Minibinder design against ribosome maturation factor RimP

The starting design is a 65-residue minibinder whose third strand pairs with an exposed strand of RimP from Pseudomonadota, with a helix lying alongside. The structures and binding outcomes described here are all computed, and none has been tested experimentally.

Target sequence: MRIEEIENIIEPVATSHGCSLWGVDLLRGKKRPTIRVYIDAIAGATIDDCEKIAKDLNYEFALEDDFIDQDYVLEVSTPGIDRKFFKADQLESFLTEEFNLKLKENKDGKKSIIAKLTKVQNNIVSFNYMDEEINIDFSDLDLCRLKPNFEELMRVNK

Starting binder: MSPDLTISEKAKRDPDGDGIIVLELQTPDGLYVHPLVVIVKPDDFDDRIDEYRERAEELAALASR

Folding the sequences together gives this model.
Amino acid sequence: MRIEEIENIIEPVATSHGCSLWGVDLLRGKKRPTIRVYIDAIAGATIDDCEKIAKDLNYEFALEDDFIDQDYVLEVSTPGIDRKFFKADQLESFLTEEFNLKLKENKDGKKSIIAKLTKVQNNIVSFNYMDEEINIDFSDLDLCRLKPNFEELMRVNK
Amino acid sequence: MSPDLTISEKAKRDPDGDGIIVLELQTPDGLYVHPLVVIVKPDDFDDRIDEYRERAEELAALASR
Repeated sequence: MRIEEIENIIEPVATSHGCSLWGVDLLRGKKRPTIRVYIDAIAGATIDDCEKIAKDLNYEFALEDDFIDQDYVLEVSTPGIDRKFFKADQLESFLTEEFNLKLKENKDGKKSIIAKLTKVQNNIVSFNYMDEEINIDFSDLDLCRLKPNFEELMRVNK
Repeated sequence: MSPDLTISEKAKRDPDGDGIIVLELQTPDGLYVHPLVVIVKPDDFDDRIDEYRERAEELAALASR
């Protein structure tokens, strides 16, 4: 299975339910692989949205037996409190937030850092790390996740 | 104060088809809600319920750090 081919099936299904595809992970499982789908929506994707999309995806994947191994687990969810990022432009709405980053290559002997996002320009993401600005090509990251902040998630509730 | 997250779980087994596991993490006041729906093969259903319940508990613990 190729992730781009799977994304091409998922995106129209998510859009038909008023949602968008945030990202997809293809994971090795204990017995069979997992197709982990993250969806998003401006007003927030609901459990009903996730259930309808999951059922439709399971149907659509069955039609593609030639290139989709039918022996999978399908997950459909919102990104959650530790939102994973899949491309640089997704970070544009999260300026000033803290991120957990895993670098493909060590920087000063470290692969994992926590840093605050300061700028996004094309594929270059800039962070403040220990009072130093670092500029990272997004393709040089193994992992980019929002550091959970429940106080920020609850801030909209007066 | 970190909000406590609770887990609600609903699962349906179709004897002739795939199973559906529905999990929802939420604060007790319902202001934060995170849904997860999983479609599993019939022979995976019992093992996967346990697996996803454990993962939901791990995510809830992350929120209290």

Binder V37 and I39 make backbone hydrogen bonds with target V76 and L74, and their side chains rest against a target helix. The binder's helix presents Y52 and R55 to target E75, while its loop residues D43 and D44 meet target R32. Each step is compared with the reference, the best design so far, initially this one. Substitutions always refer to the binder.

Our model estimates that P35N with V38A, both in the third strand, boosts binding. The proline packed against target T46, I47, C50 and T78. Asparagine keeps I47 and T78 and adds hydrogen bonds to the latter, while alanine gives up most of valine's contact with target E75. The new bonds may outweigh the lost packing, though neither substitution is tested alone. This design becomes the reference.

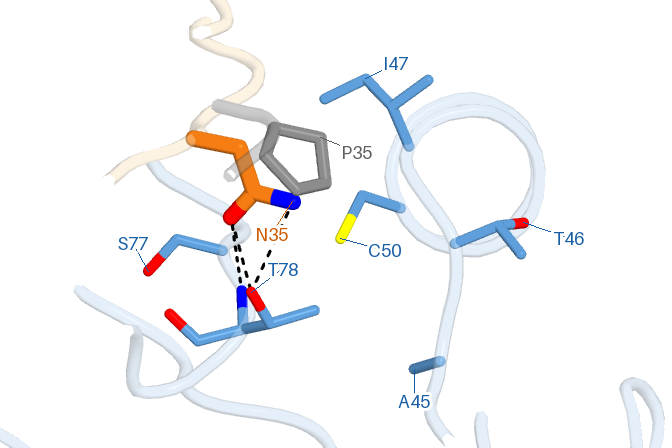
P35N beside target I47, C50 and T78, with the old side chain gray, the new one orange and target residues blue. These views use one predicted model apiece and draw its polar contacts as dashes; the description keeps to bonds found in a majority of the models.

The D43E and Y52F variant is predicted to lose much of the reference's strength. The longer loop acid still pairs with target R32, but the backbone bond to target K31 goes. On the helix, phenylalanine lacks the hydroxyl that bonded to target E75 and loses steady contact altogether, a plausible source of the drop.

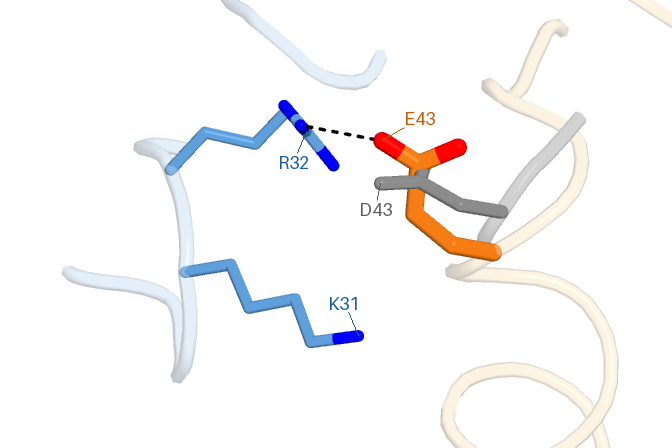
D43E with target K31 and R32.

When V37N and I39Y are applied, contact with the target should weaken sharply. The binder shifts, and strand position 39 takes over the backbone pairing with target V76 that belonged to 37. Asparagine loses valine's packing on target C50, E51 and A54, and tyrosine leaves target N58 and L74. A polar residue and a bulky ring probably fit poorly in this snug seam.

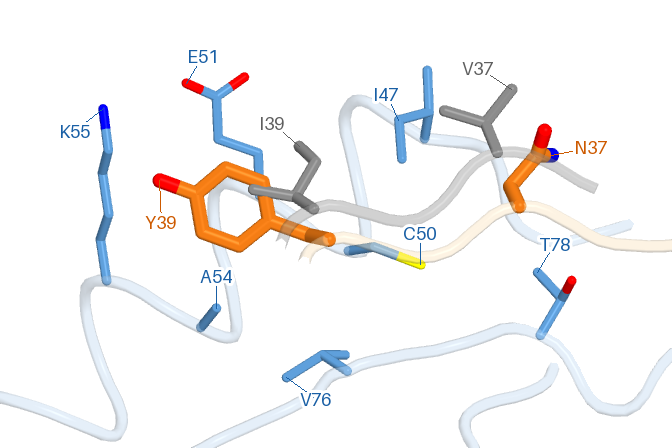
V37N and I39Y near target I47, E51, A54 and V76, with the old binder laid onto the new pose.

For L31F with D43E, both in loops, the computed effect on binding is unfavorable. Phenylalanine touches target L153 just as leucine did. Glutamate again keeps the salt bridge to target R32 without the bond to K31. These small differences do not clearly explain the loss.

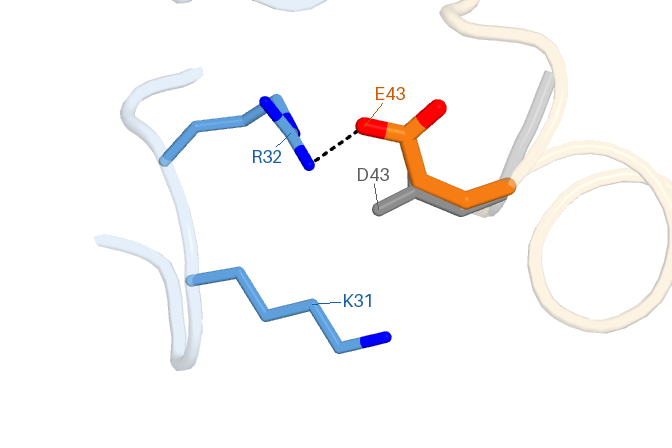
D43E beside target K31 and R32.

The predicted outcome of I20G with K41H is a large loss. Histidine in the loop hydrogen-bonds to target R32 but drops lysine's contacts with target Q70 and D71. I20 only grazed target K55, so any harm from glycine may come from loosening the binder's second strand.

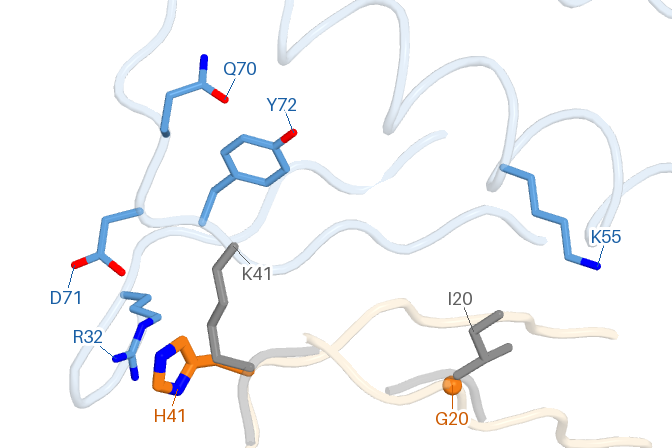
K41H and I20G with target R32, K55, Q70 and D71.

Our model estimates that Y32L, D44Y and L62E together greatly diminish binding. In the reference, binder Y32 lies on target T46 and I47 and bonds to the I47 backbone, and leucine does neither. Tyrosine at 44 replaces a salt bridge to target R32 with a hydrogen bond and packing. Glutamate at helix position 62 abandons target F150, a nonpolar partner ill suited to a charge. Any of these could contribute.

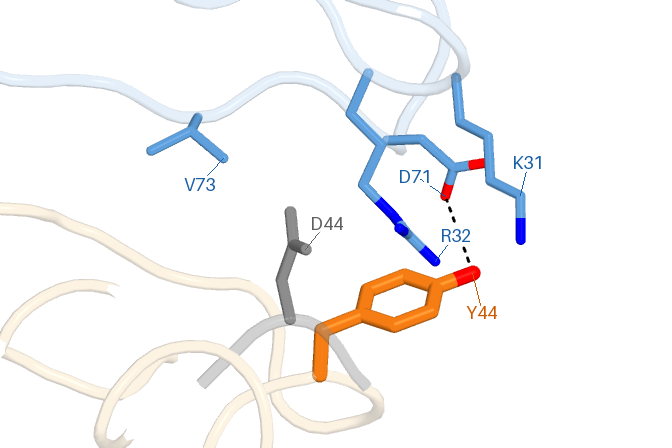
D44Y with target R32 and D71.

The interaction made by the V22N and A38Q variant is expected to be weaker than the reference's. Both strand positions gain hydrogen bonds, 22 to target E51 and 38 to target E75, but binder N35 loses its side-chain bonds to target T78. Extra polar contacts may not repay the cost of shedding water.

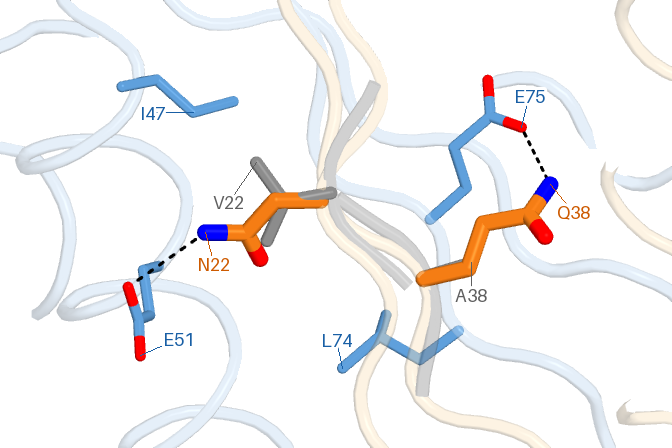
V22N and A38Q with target I47, E51 and E75.

With N35P, D43E and L62A applied, binding should weaken. Proline recovers its packing on target T46 and C50 but has no side-chain group for hydrogen bonding to T78. Alanine no longer reaches target F150, and glutamate behaves as before. The result fits a preference for asparagine at 35 without isolating it.

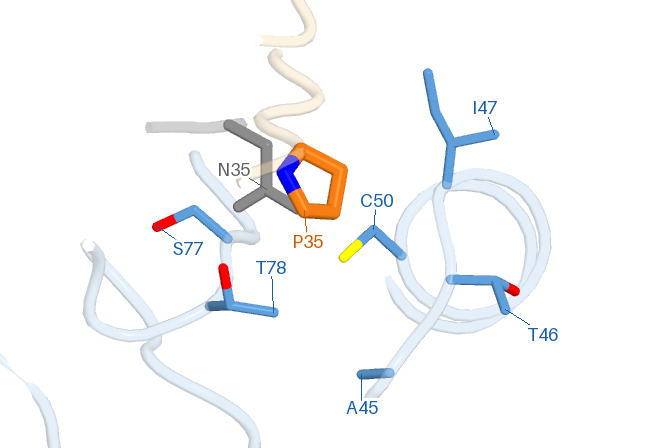
N35P with target T46, I47, C50 and T78.

For L5A with V37A, the predicted effect is roughly neutral. Loop position 5 lets go of target M154. Alanine at 37 loses target I47 and A54 but keeps C50, E51 and the backbone pairing with V76, suggesting that pairing matters more here than side-chain bulk. The reference stays.

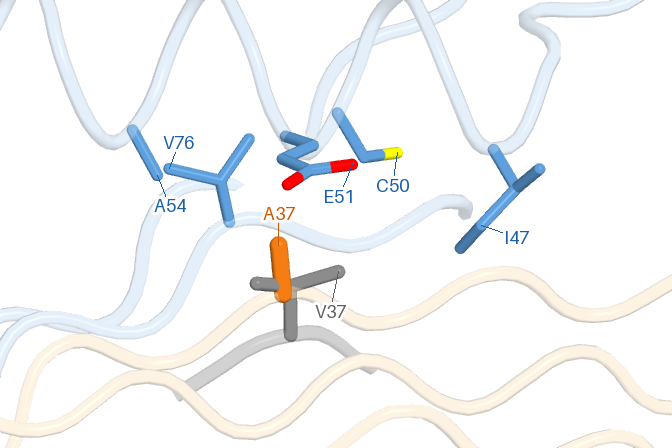
V37A with target C50, E51, A54 and V76.

The modelled outcome of Y52F with R55E is a steep loss of engagement. These helix substitutions remove both a hydrogen bond and a salt bridge to target E75. Arginine's unfavorable closeness to target R36 is relieved, apparently to little benefit. Both designs containing Y52F fall far, which points to the tyrosine hydroxyl.

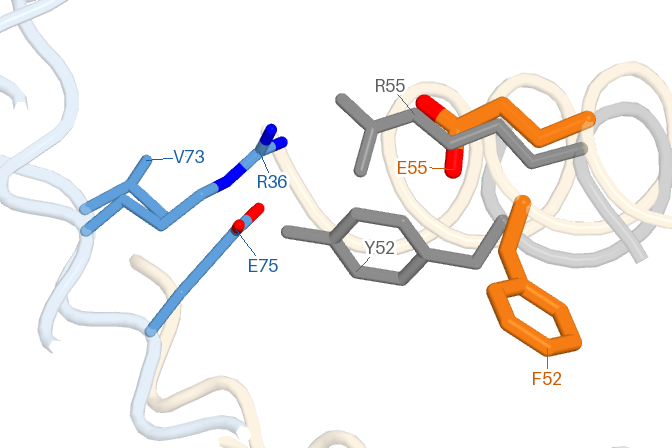
R55E and Y52F with target R36, V73 and E75.

Our model estimates that V37T, I39V and L62Q reduce binding. Strand pairing survives, valine keeps isoleucine's partners and glutamine still touches target F150. Only the contact between position 37 and target I47 disappears, and V37A lost that too. The cost may instead lie in placing polar groups against nonpolar surfaces.

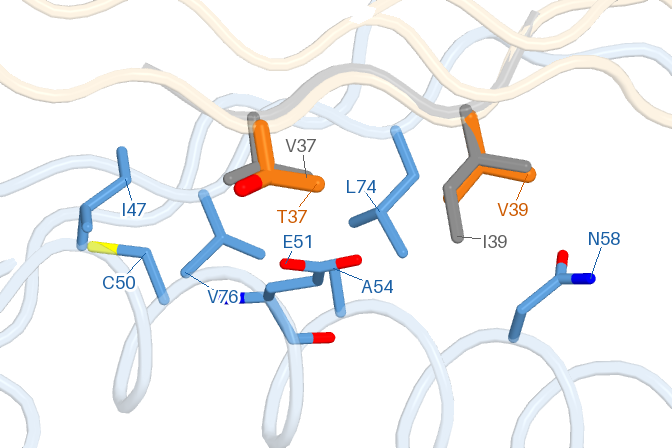
V37T and I39V with target C50, A54, L74 and V76.

The K41P, E54A and R65Q variant is predicted to keep about the strength of the reference, and is not adopted. Proline trades lysine's bond to the target Q70 backbone for packing on target Y72 and V73, perhaps an even exchange. Binder positions 54 and 65 have no lasting target contact before or after.

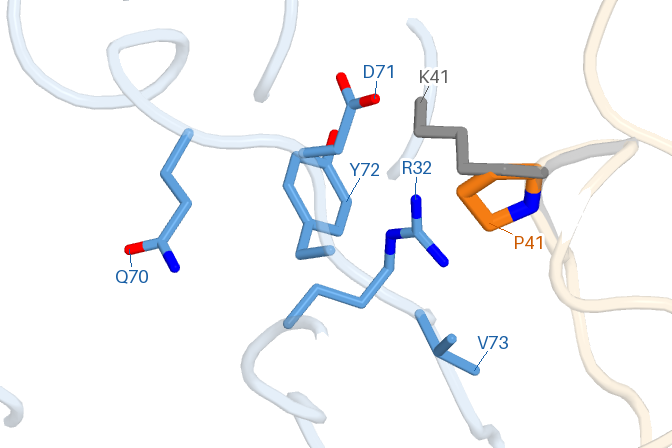
K41P with target R32, Q70, Y72 and V73.

When E24Q and D43E are applied, contact should weaken. Glutamine in the second strand rests on target I47 as glutamate did, and position 43 still pairs with target R32. The contacts offer no clear cause, although every design carrying D43E falls behind.

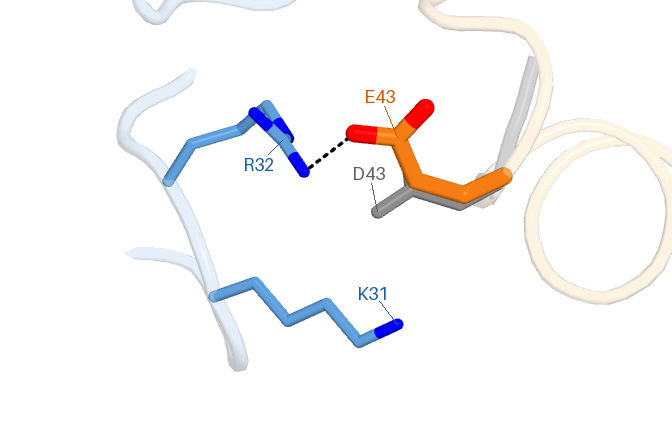
D43E near target K31 and R32.

For D18S with R48Q, the computed effect is strongly unfavorable. Serine loses the loop's hydrogen bond to target N58. On the helix, R48 bonded to target T34, packed on V73 and formed a salt bridge with E75, whereas the shorter, neutral glutamine merely brushes V73. The N58 bond also vanished in the K41P design at no net cost, so the arginine is the likelier cause.

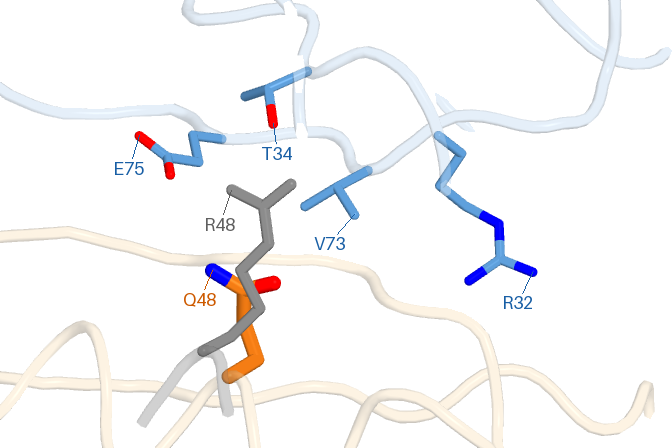
R48Q with target T34, V73 and E75.

The predicted outcome of R55W with L59D, both on the helix, is a loss. Tryptophan gives up the salt bridge to target E75 and only skims S77. Aspartate replaces a leucine that lightly touched target F150 and brings a negative charge near target D82, where repulsion is likely.

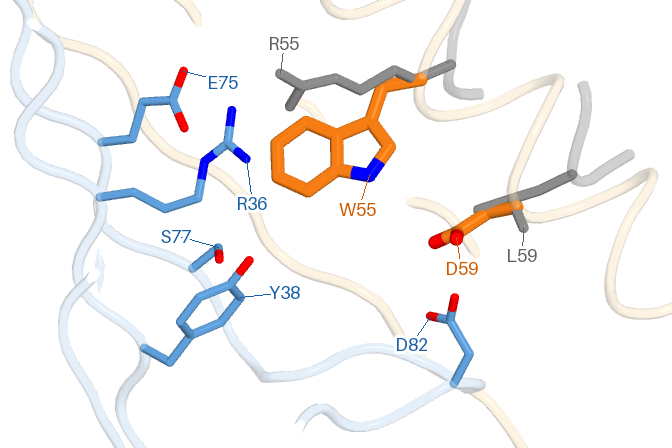
R55W and L59D with target R36, E75, S77 and D82.

Our model estimates that K41R with R55F lowers binding. Arginine at 41 adds hydrogen bonds to target N58 and Y72 while leaving R32 and D71. Phenylalanine at 55 finds no steady partner, again suggesting that an aromatic ring suits this charged patch poorly.

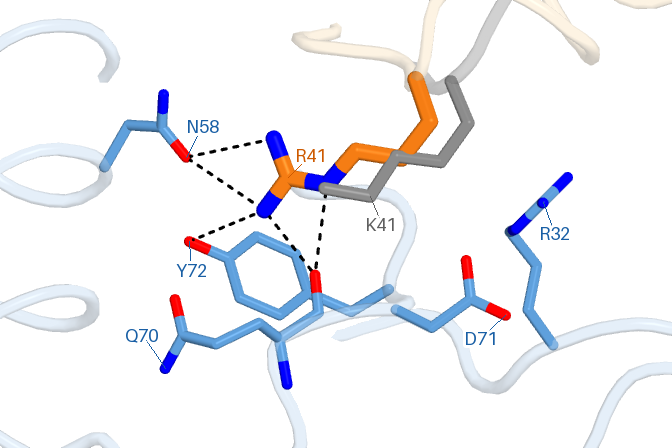
K41R with target R32, N58, Q70 and Y72.

The V22F, K41P and I49L variant is predicted to gain strength over the reference. Phenylalanine extends the second strand's packing from target I47 to E51. Proline sits against target R32, Y72 and V73, while helix position 49 stays clear of the target. Binder N35 now bonds to the target A45 backbone, and binder H34 to that of T78. Since K41P appeared earlier without a gain, the larger ring at 22 is a plausible contributor, though it is not isolated. All three are kept.

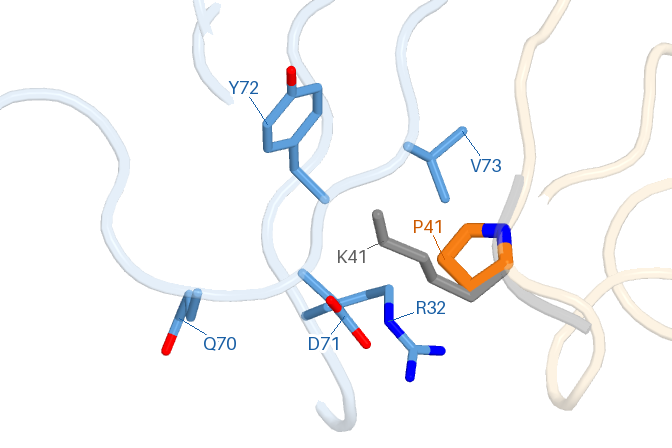
K41P beside target R32, Y72 and V73.

This design is the best overall, with a confidently predicted interface. It differs from the start by V22F, P35N, V38A, K41P and I49L.

Final binder: MSPDLTISEKAKRDPDGDGIIFLELQTPDGLYVHNLVAIVPPDDFDDRLDEYRERAEELAALASR

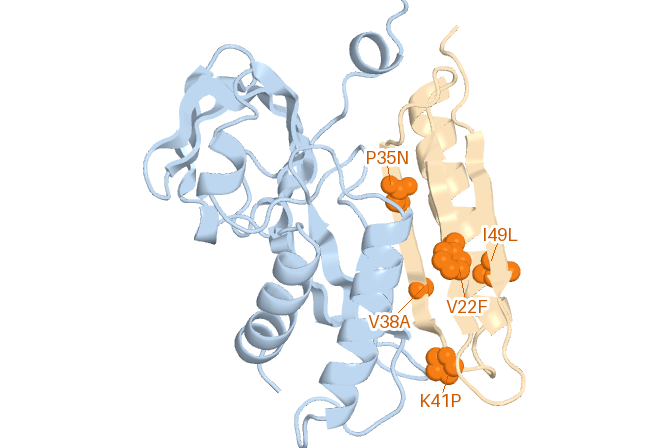
The final complex, with the target pale blue, the binder pale orange and side chains that differ from the start as orange spheres.

The predictions favor a binder that pairs its strand with target L74 and V76, using a small nonpolar side chain at 37 and isoleucine at 39. Around that seam they favor asparagine at 35 near target T78, an aromatic ring at 22 over target I47 and E51, and proline at 41. Target E75 appears to want both a hydroxyl and a positive charge, supplied by binder Y52 and R48. Arginine is also best kept at 55, although its salt bridge is absent from the final design. Aspartates at 43 and 44 suit target R32, and leucine at 62 suits target F150. The changes to avoid, all judged in combinations, are polar residues at 37, a bulky ring at 39, glycine at 20, a longer acid at 43, an acid near target D82 and any loss of the binder's polar partners for target E75.